# Side-chain replacements in a minibinder against a RelE/ParE family protein

The binder covers a surface formed by an arginine-rich helix, the loop that follows it and the edge of a nearby strand. This surface belongs to a RelE/ParE family plasmid stabilization system protein from Enterocloster asparagiformis. All structures and effects described here come from calculation, not experiment.

Target sequence: MFKLDYAPRAMDDLARMKDFITSRHGADVAQKSLRRITTSARRLERFPEEGPSLAGLINISTDYRYLYVRPNYLFYRIEGNCVKIVRVLNEKQDIYNILFGLSTVTDEDPI

Starting binder, 89 residues: MKTKKEKKLNKKKLKIGKEIFKELVKDEKNRDKLLNLLKKALEMKGENDNLVAKYTHQMLQLVEKVAEDFGWSEKETDKLMDKIAEVMK

The two are predicted to dock like this:
């Protein structure tokens, strides 16, 4: 089995998502949404190639893969025997710019 | 396009998958869906990696739904997941 690891920015993404959903829909909905994401990520320990390659989709040389967990994307890459979750982003965010853009954009993304 | 040897191996893997689903998945409708998704993933293996990913993802989501609907323990779900992973090697 592959080791599963969450990058610090992915942990921040999850915390912001939890806070946002809690404020709008309550803690039970937020916990269910987080559980769907973490359950999907755990499948990658057995099925690291379950997520399609992002390179084939956007014609850019990248080792990112993704899973869609409505309404969010879980972005990851395979580093040896480790699956590293790099970002968890809402489908309405500027995903291309966040993943591949300049470091001078603000650190906090709208949802 | 699959070779004759590859088609034969996939047929063997599908037989194994059918027995796994018959043993571990009680609902006939879900067994048929899982087997169809496994077939599609095996057919695309080595041909189109993103289609393999798509069918694998759909199959694993269905396993999770079955596990929830039938109240499977984490151990029971992991057992089916391990067996599917082995077939797809």

Binder helix 3 lies across target R43, F47, E50 and P52, while helix 4 meets target R42, R46 and F47. Each design makes replacements in the template, meaning the best binder so far, and is compared with it.

## 1. L60->V

Binder L60, in helix 3, rests against target R43, F47 and E50. With valine there, predicted binding is weaker, and the template is unchanged. V60 reaches R43 and F47 but not E50, so the shorter side chain probably fills the site less well. Binder E74 also loses its salt bridge to target R42. Contacts gained elsewhere, including one between binder D49 and target R65, evidently do not compensate.

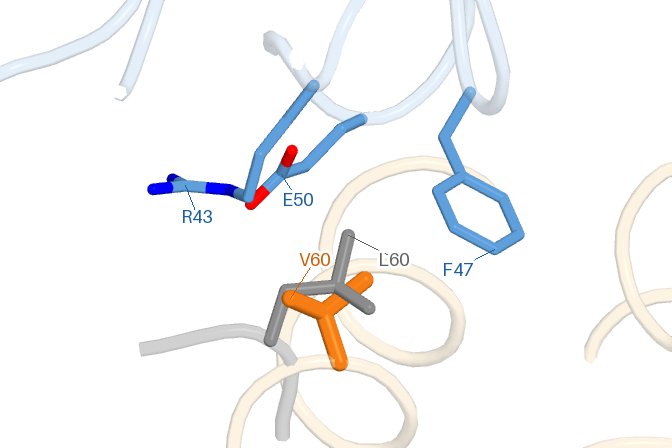
L60->V beside target R43, F47 and E50, with the old side chain gray, the new one orange and target residues blue. Only one of the repeated predictions is pictured each time, with dashes for its possible hydrogen bonds; the description keeps to bonds found in a majority of the models.

## 2. T56->L and D82->K

Binder T56 in helix 3 grazes target F47 and E50, and D82 in helix 4 forms a salt bridge with target R46. The pair of replacements is strongly disfavored by the calculation and is dropped. No reliable binding pose emerges. Lysine would face R46 with a like charge, a plausible cause, although the bulkier leucine may contribute.

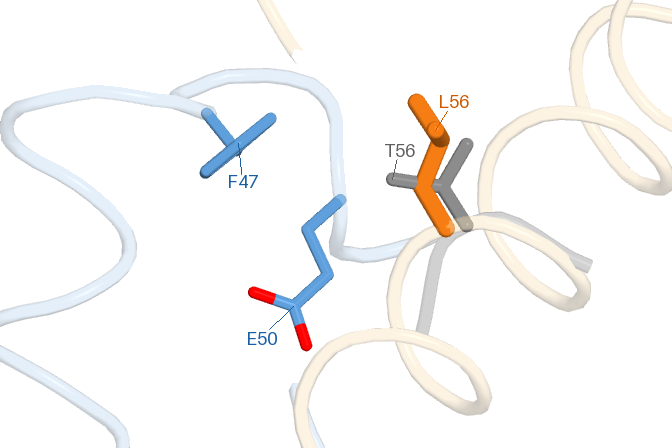
T56->L near target F47 and E50, overlaid on the template's pose.

## 3. L60->D

Aspartate takes the place of the binder leucine that contacts target R43, F47 and E50. Predicted binding is much weaker, so the template stays. The binder cannot be placed with confidence. A carboxylate here probably suffers from lying between the nonpolar ring of F47 and the negative charge of E50, despite the nearby arginine.

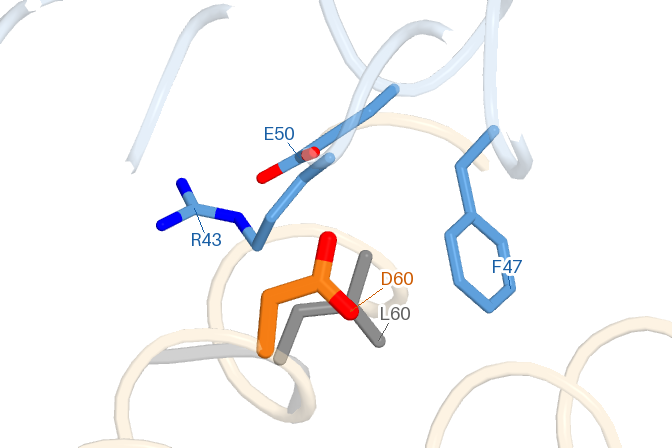
L60->D among target R43, F47 and E50, overlaid on the template's pose.

## 4. A53->S, L60->V and E64->D

All three positions lie in binder helix 3, where A53 touches target P52, L60 touches R43, F47 and E50, and E64 leans on R43. The combination is predicted to stabilize the complex and becomes the template.

Binder S53 keeps the P52 contact and adds a hydrogen bond to the backbone of target E49. D64 forms a salt bridge with target R43, and V60 retains all of leucine's partners. Binder T56 now rests on target E50, and binder D49 pairs with target R65, though it also approaches the like-charged target E49. Since valine alone is unfavorable, the gain probably arises from S53, D64 or the replacements acting together.

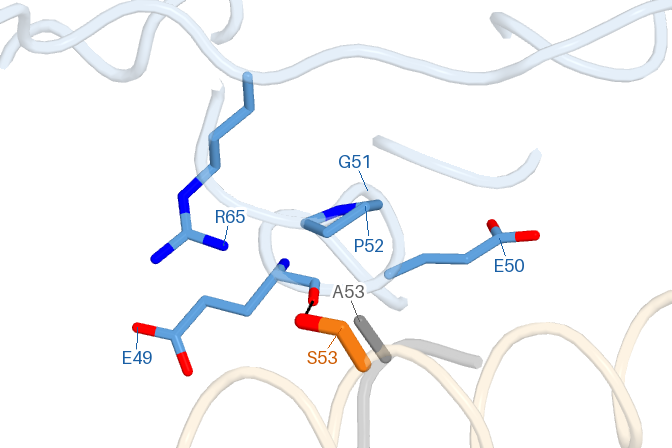
A53->S with target E49, E50, G51, P52 and R65.

## 5. N50->Q and D64->E

Both replacements lengthen a helix 3 side chain by one carbon. Binder N50 lightly contacts target P52 and S53, and D64 pairs with target R43. This design is expected to be a much weaker binder and is set aside. Q50 only brushes P52, and E64 loses the salt bridge, although binder D78 gains one with target R42. Aspartate's shorter reach may suit R43 better, but the effect of Q50 cannot be separated.

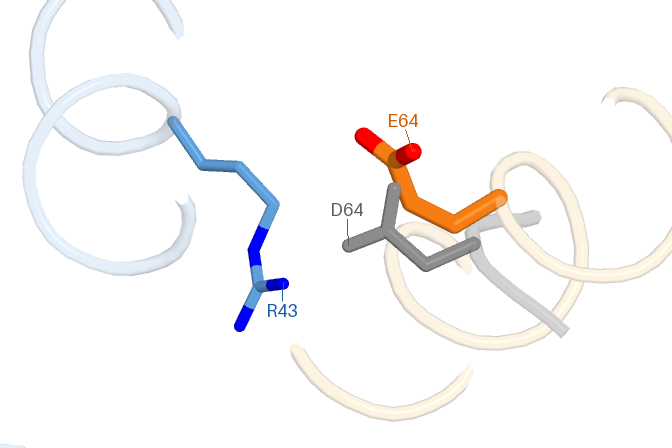
D64->E next to target R43.

## 6. H57->K and M81->Y

Binder H57 in helix 3 lies against target E50 and hydrogen-bonds to it, while M81 in helix 4 contacts target R43 and F47. The result is computed to be highly unfavorable, and neither replacement is kept. The model yields no dependable pose. Lysine complements E50 in charge but may not reproduce the fit of the histidine ring, and tyrosine may crowd the methionine site.

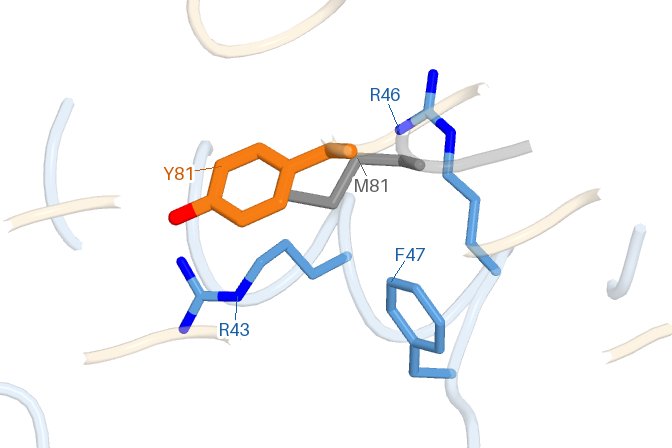
M81->Y with target R43, R46 and F47.

## 7. E74->Q, D78->Q and M81->D

In binder helix 4, E74 skims target R42, D78 forms salt bridges with target R43 and R46, and M81 lies against R43 and F47. Predicted binding becomes far weaker, and the template is retained. The binder shifts: Q74 has no stable partner, Q78 touches R46 without a charge pair, and D81 pairs with R43 while abutting F47. Moving negative charge next to the aromatic ring seems a poor substitute for the original arrangement.

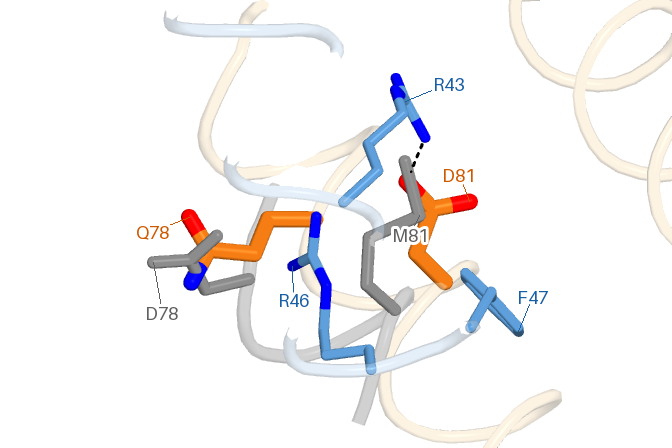
M81->D and D78->Q with target R43, R46 and F47.

## 8. M88->I

Binder M88, at the end of helix 4, makes only glancing contact with target F47. Predicted binding is essentially unchanged, and methionine stays. Isoleucine touches F47 just as lightly, suggesting that this peripheral position accepts either nonpolar side chain.

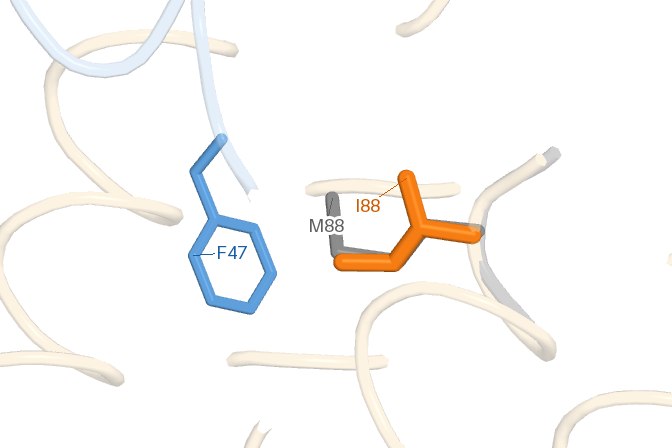
M88->I near target F47.

## 9. D78->A

Binder D78 in helix 4 pairs with target R43 and R46 and also lies against R46. Alanine is predicted to destabilize the complex and is not adopted. The salt bridges disappear, leaving only faint contact with R46. As the sole replacement, it points to a real role in the model for a carboxylate facing these arginines.

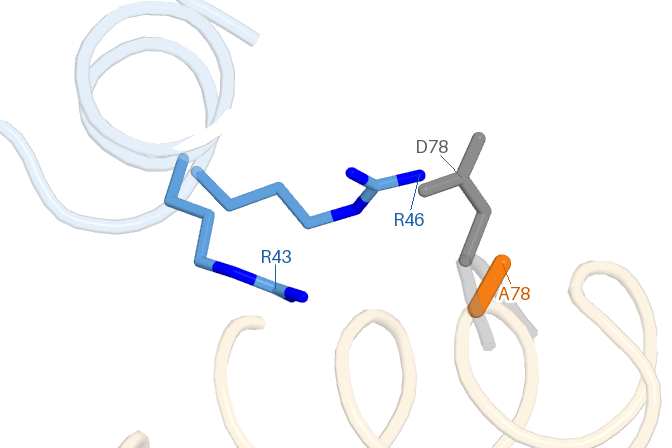
D78->A with target R43 and R46.

## 10. H57->T, D78->N and D82->S

Binder H57 hydrogen-bonds to target E50, D78 pairs with target R43 and R46, and D82 pairs with R46. The calculation strongly disfavors this design, leaving the template in place. No convincing pose is found. The likely reason is the combined loss of negative charge in helix 4 and of histidine's reach in helix 3.

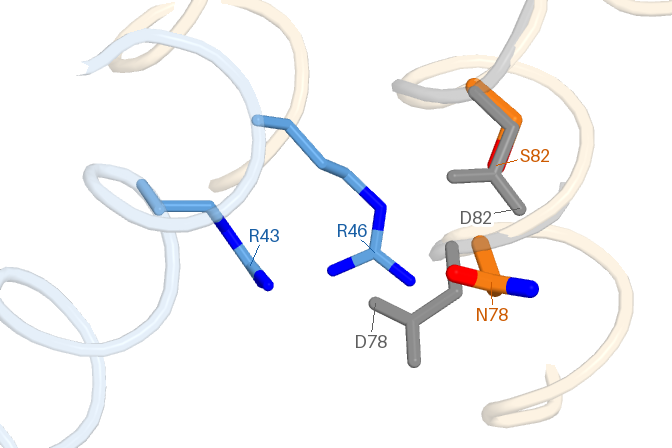
D78->N and D82->S by target R43 and R46, overlaid on the template's pose.

## 11. N50->E, D78->K and M81->Y

Binder N50 sits loosely by target P52 and S53, D78 pairs with target R43 and R46, and M81 contacts R43 and F47. A much weaker binder is expected, and the replacements are discarded. The binder's placement is uncertain. Lysine at 78 would be repelled by the arginines that attract aspartate, though the other replacements may share responsibility.

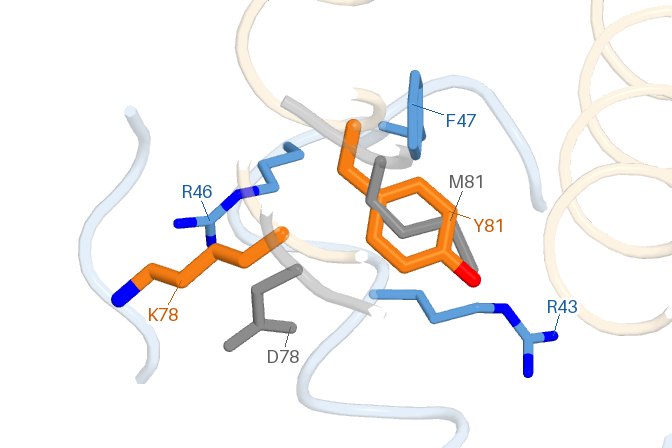
M81->Y and D78->K with target R43, R46 and F47.

## 12. L24->Y and N30->D

Binder L24 in helix 1 and N30 in helix 2 have no persistent contact with the target. The design is favored by the calculation and becomes the template. Neither new residue engages the target, but binder E74 gains a salt bridge with target R43, and D78 gains one with target R42. An indirect adjustment of helix 4 is possible, but the contacts do not reveal how or through which replacement.

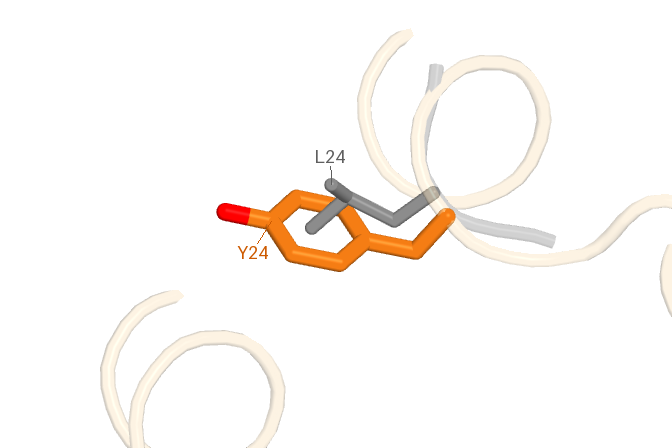
L24->Y, with no target residue close enough to show.

## 13. E74->G, D78->N and A85->E

In binder helix 4, E74 now pairs with target R42 and R43, D78 with R42, R43 and R46, and A85 rests on target F47. The changes are predicted to destabilize the complex greatly and are not carried forward. The binder adopts a different pose. G74 lies near target P8, R9 and D12, N78 hydrogen-bonds to R9 and touches T104, and E85 meets L102. Removing the arginines' partners while placing a charge against F47 probably makes the original site unattractive.

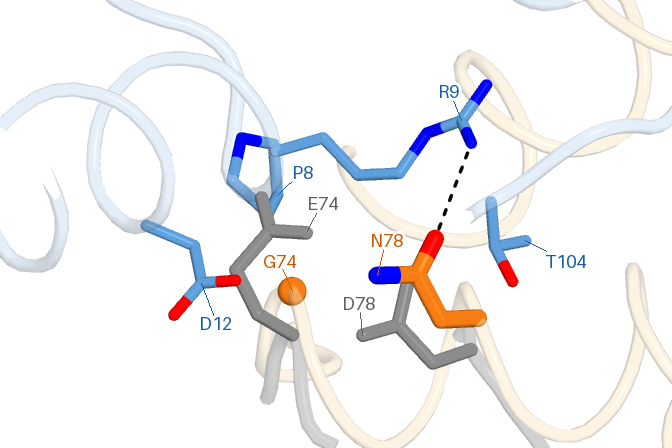
D78->N and E74->G with target P8, R9, D12 and T104, the template overlaid on the new pose.

## 14. D82->Y

Binder D82 in helix 4 lies against target R46 and forms a salt bridge with it. Tyrosine makes predicted binding weaker, so aspartate remains. Y82 still contacts R46 but cannot pair with its charge, and binder D78 loses its salt bridges to target R42 and R43 and its close fit against R46. The large ring appears to disturb the neighboring charge network.

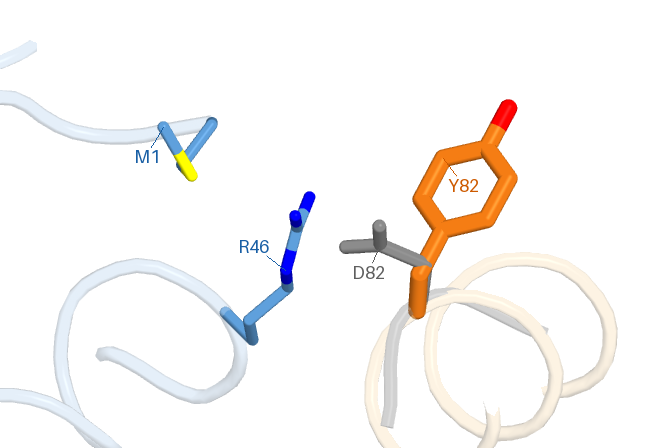
D82->Y with target M1 and R46.

## 15. A41->Y

Binder A41 in helix 2 has no lasting contact with the target. Tyrosine is computed to be favorable, and this design becomes the template. Y41 also stays off the interface, while binder S53 gains a hydrogen bond to the backbone of target G51. The ring may alter packing within the binder and so reposition helix 3, but the contacts do not establish this.

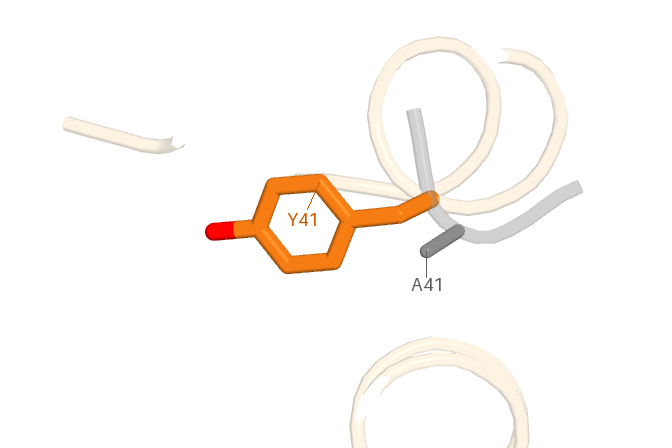
A41->Y, with no target residue within drawing range.

## 16. V60->K, D82->E and M88->K

Binder V60 contacts target R43, F47 and E50, D82 pairs with target R46, and M88 now rests on F47. Predicted binding is far weaker, and the template stands. No trustworthy pose results. The lysines would bring positive charge to the nonpolar patch at F47, close to the arginines, which is a likelier cause than the conservative change at 82.

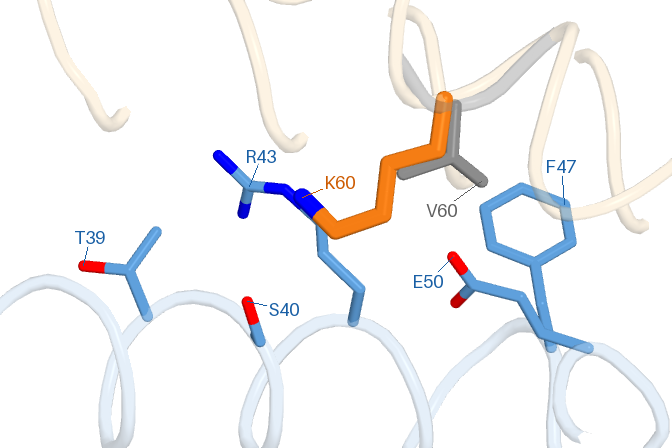
V60->K with target T39, S40, R43, F47 and E50, overlaid on the template's pose.

## 17. V60->N and M81->Y

Binder V60 in helix 3 and M81 in helix 4 both contact target R43 and F47, and V60 also reaches E50. The pair is computed to be unfavorable and is not kept. Both new residues preserve those contacts, and N60 adds a hydrogen bond to E50, but binder D78 loses its salt bridge to R43. Added polarity beside F47, or tyrosine's bulk, may outweigh the new bond. Tyrosine at 81 is nevertheless compatible with a bound pose here, so it need not be the sole cause in designs 6 and 11.

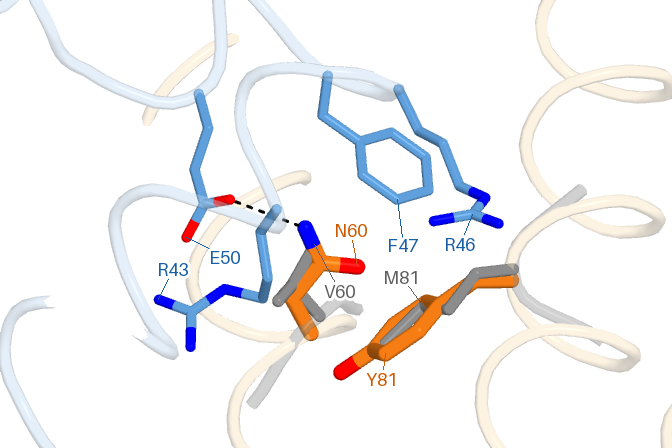
V60->N and M81->Y with target R43, R46, F47 and E50.

## The final binder and what the target favors

Design 15 is the best overall, carrying L24->Y, N30->D, A41->Y, A53->S, L60->V and E64->D. Its predicted binding is much stronger than that of the starting binder, and its interface is modelled with confidence.

Final sequence: MKTKKEKKLNKKKLKIGKEIFKEYVKDEKDRDKLLNLLKKYLEMKGENDNLVSKYTHQMVQLVDKVAEDFGWSEKETDKLMDKIAEVMK

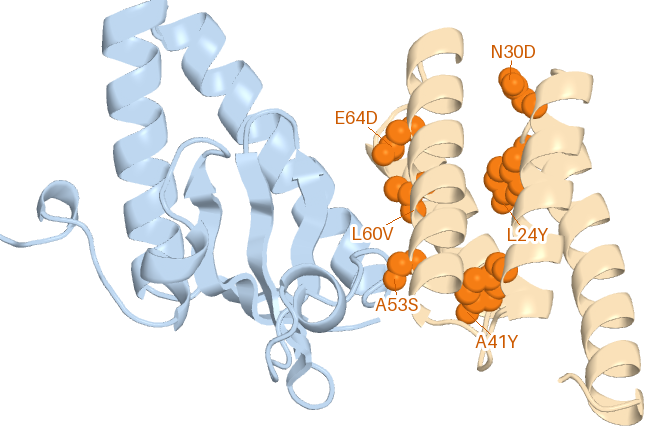
The final complex, with the target pale blue, the binder pale orange and side chains that differ from the start as orange spheres.

The predictions favor a largely nonpolar pocket around target F47, built from binder T56, V60, M81, I84, A85 and M88. Position 60 suits an aliphatic side chain, with valine favored only alongside S53 and D64, and position 88 tolerates methionine or isoleucine.

Beside this pocket, the calculations favor acidic partners for the target's arginines: binder D64 for R43, D78 for R42, R43 and R46, D82 for R46, and D49 for R65. Single replacements support the roles of D78 and D82 most directly. Along the target loop, the favored design has binder H57 hydrogen-bonded to E50 and a small polar S53 bonded to the backbone of E49 and G51. Positions away from the interface can also improve predicted binding, for reasons that remain unclear.

The changes to avoid, according to the predictions, are removing or reversing the negative charge at binder positions 78 and 82 and placing charged side chains against target F47. Replacing binder H57 or M81, or lengthening D64, also warrants caution, although these are tested only in combination.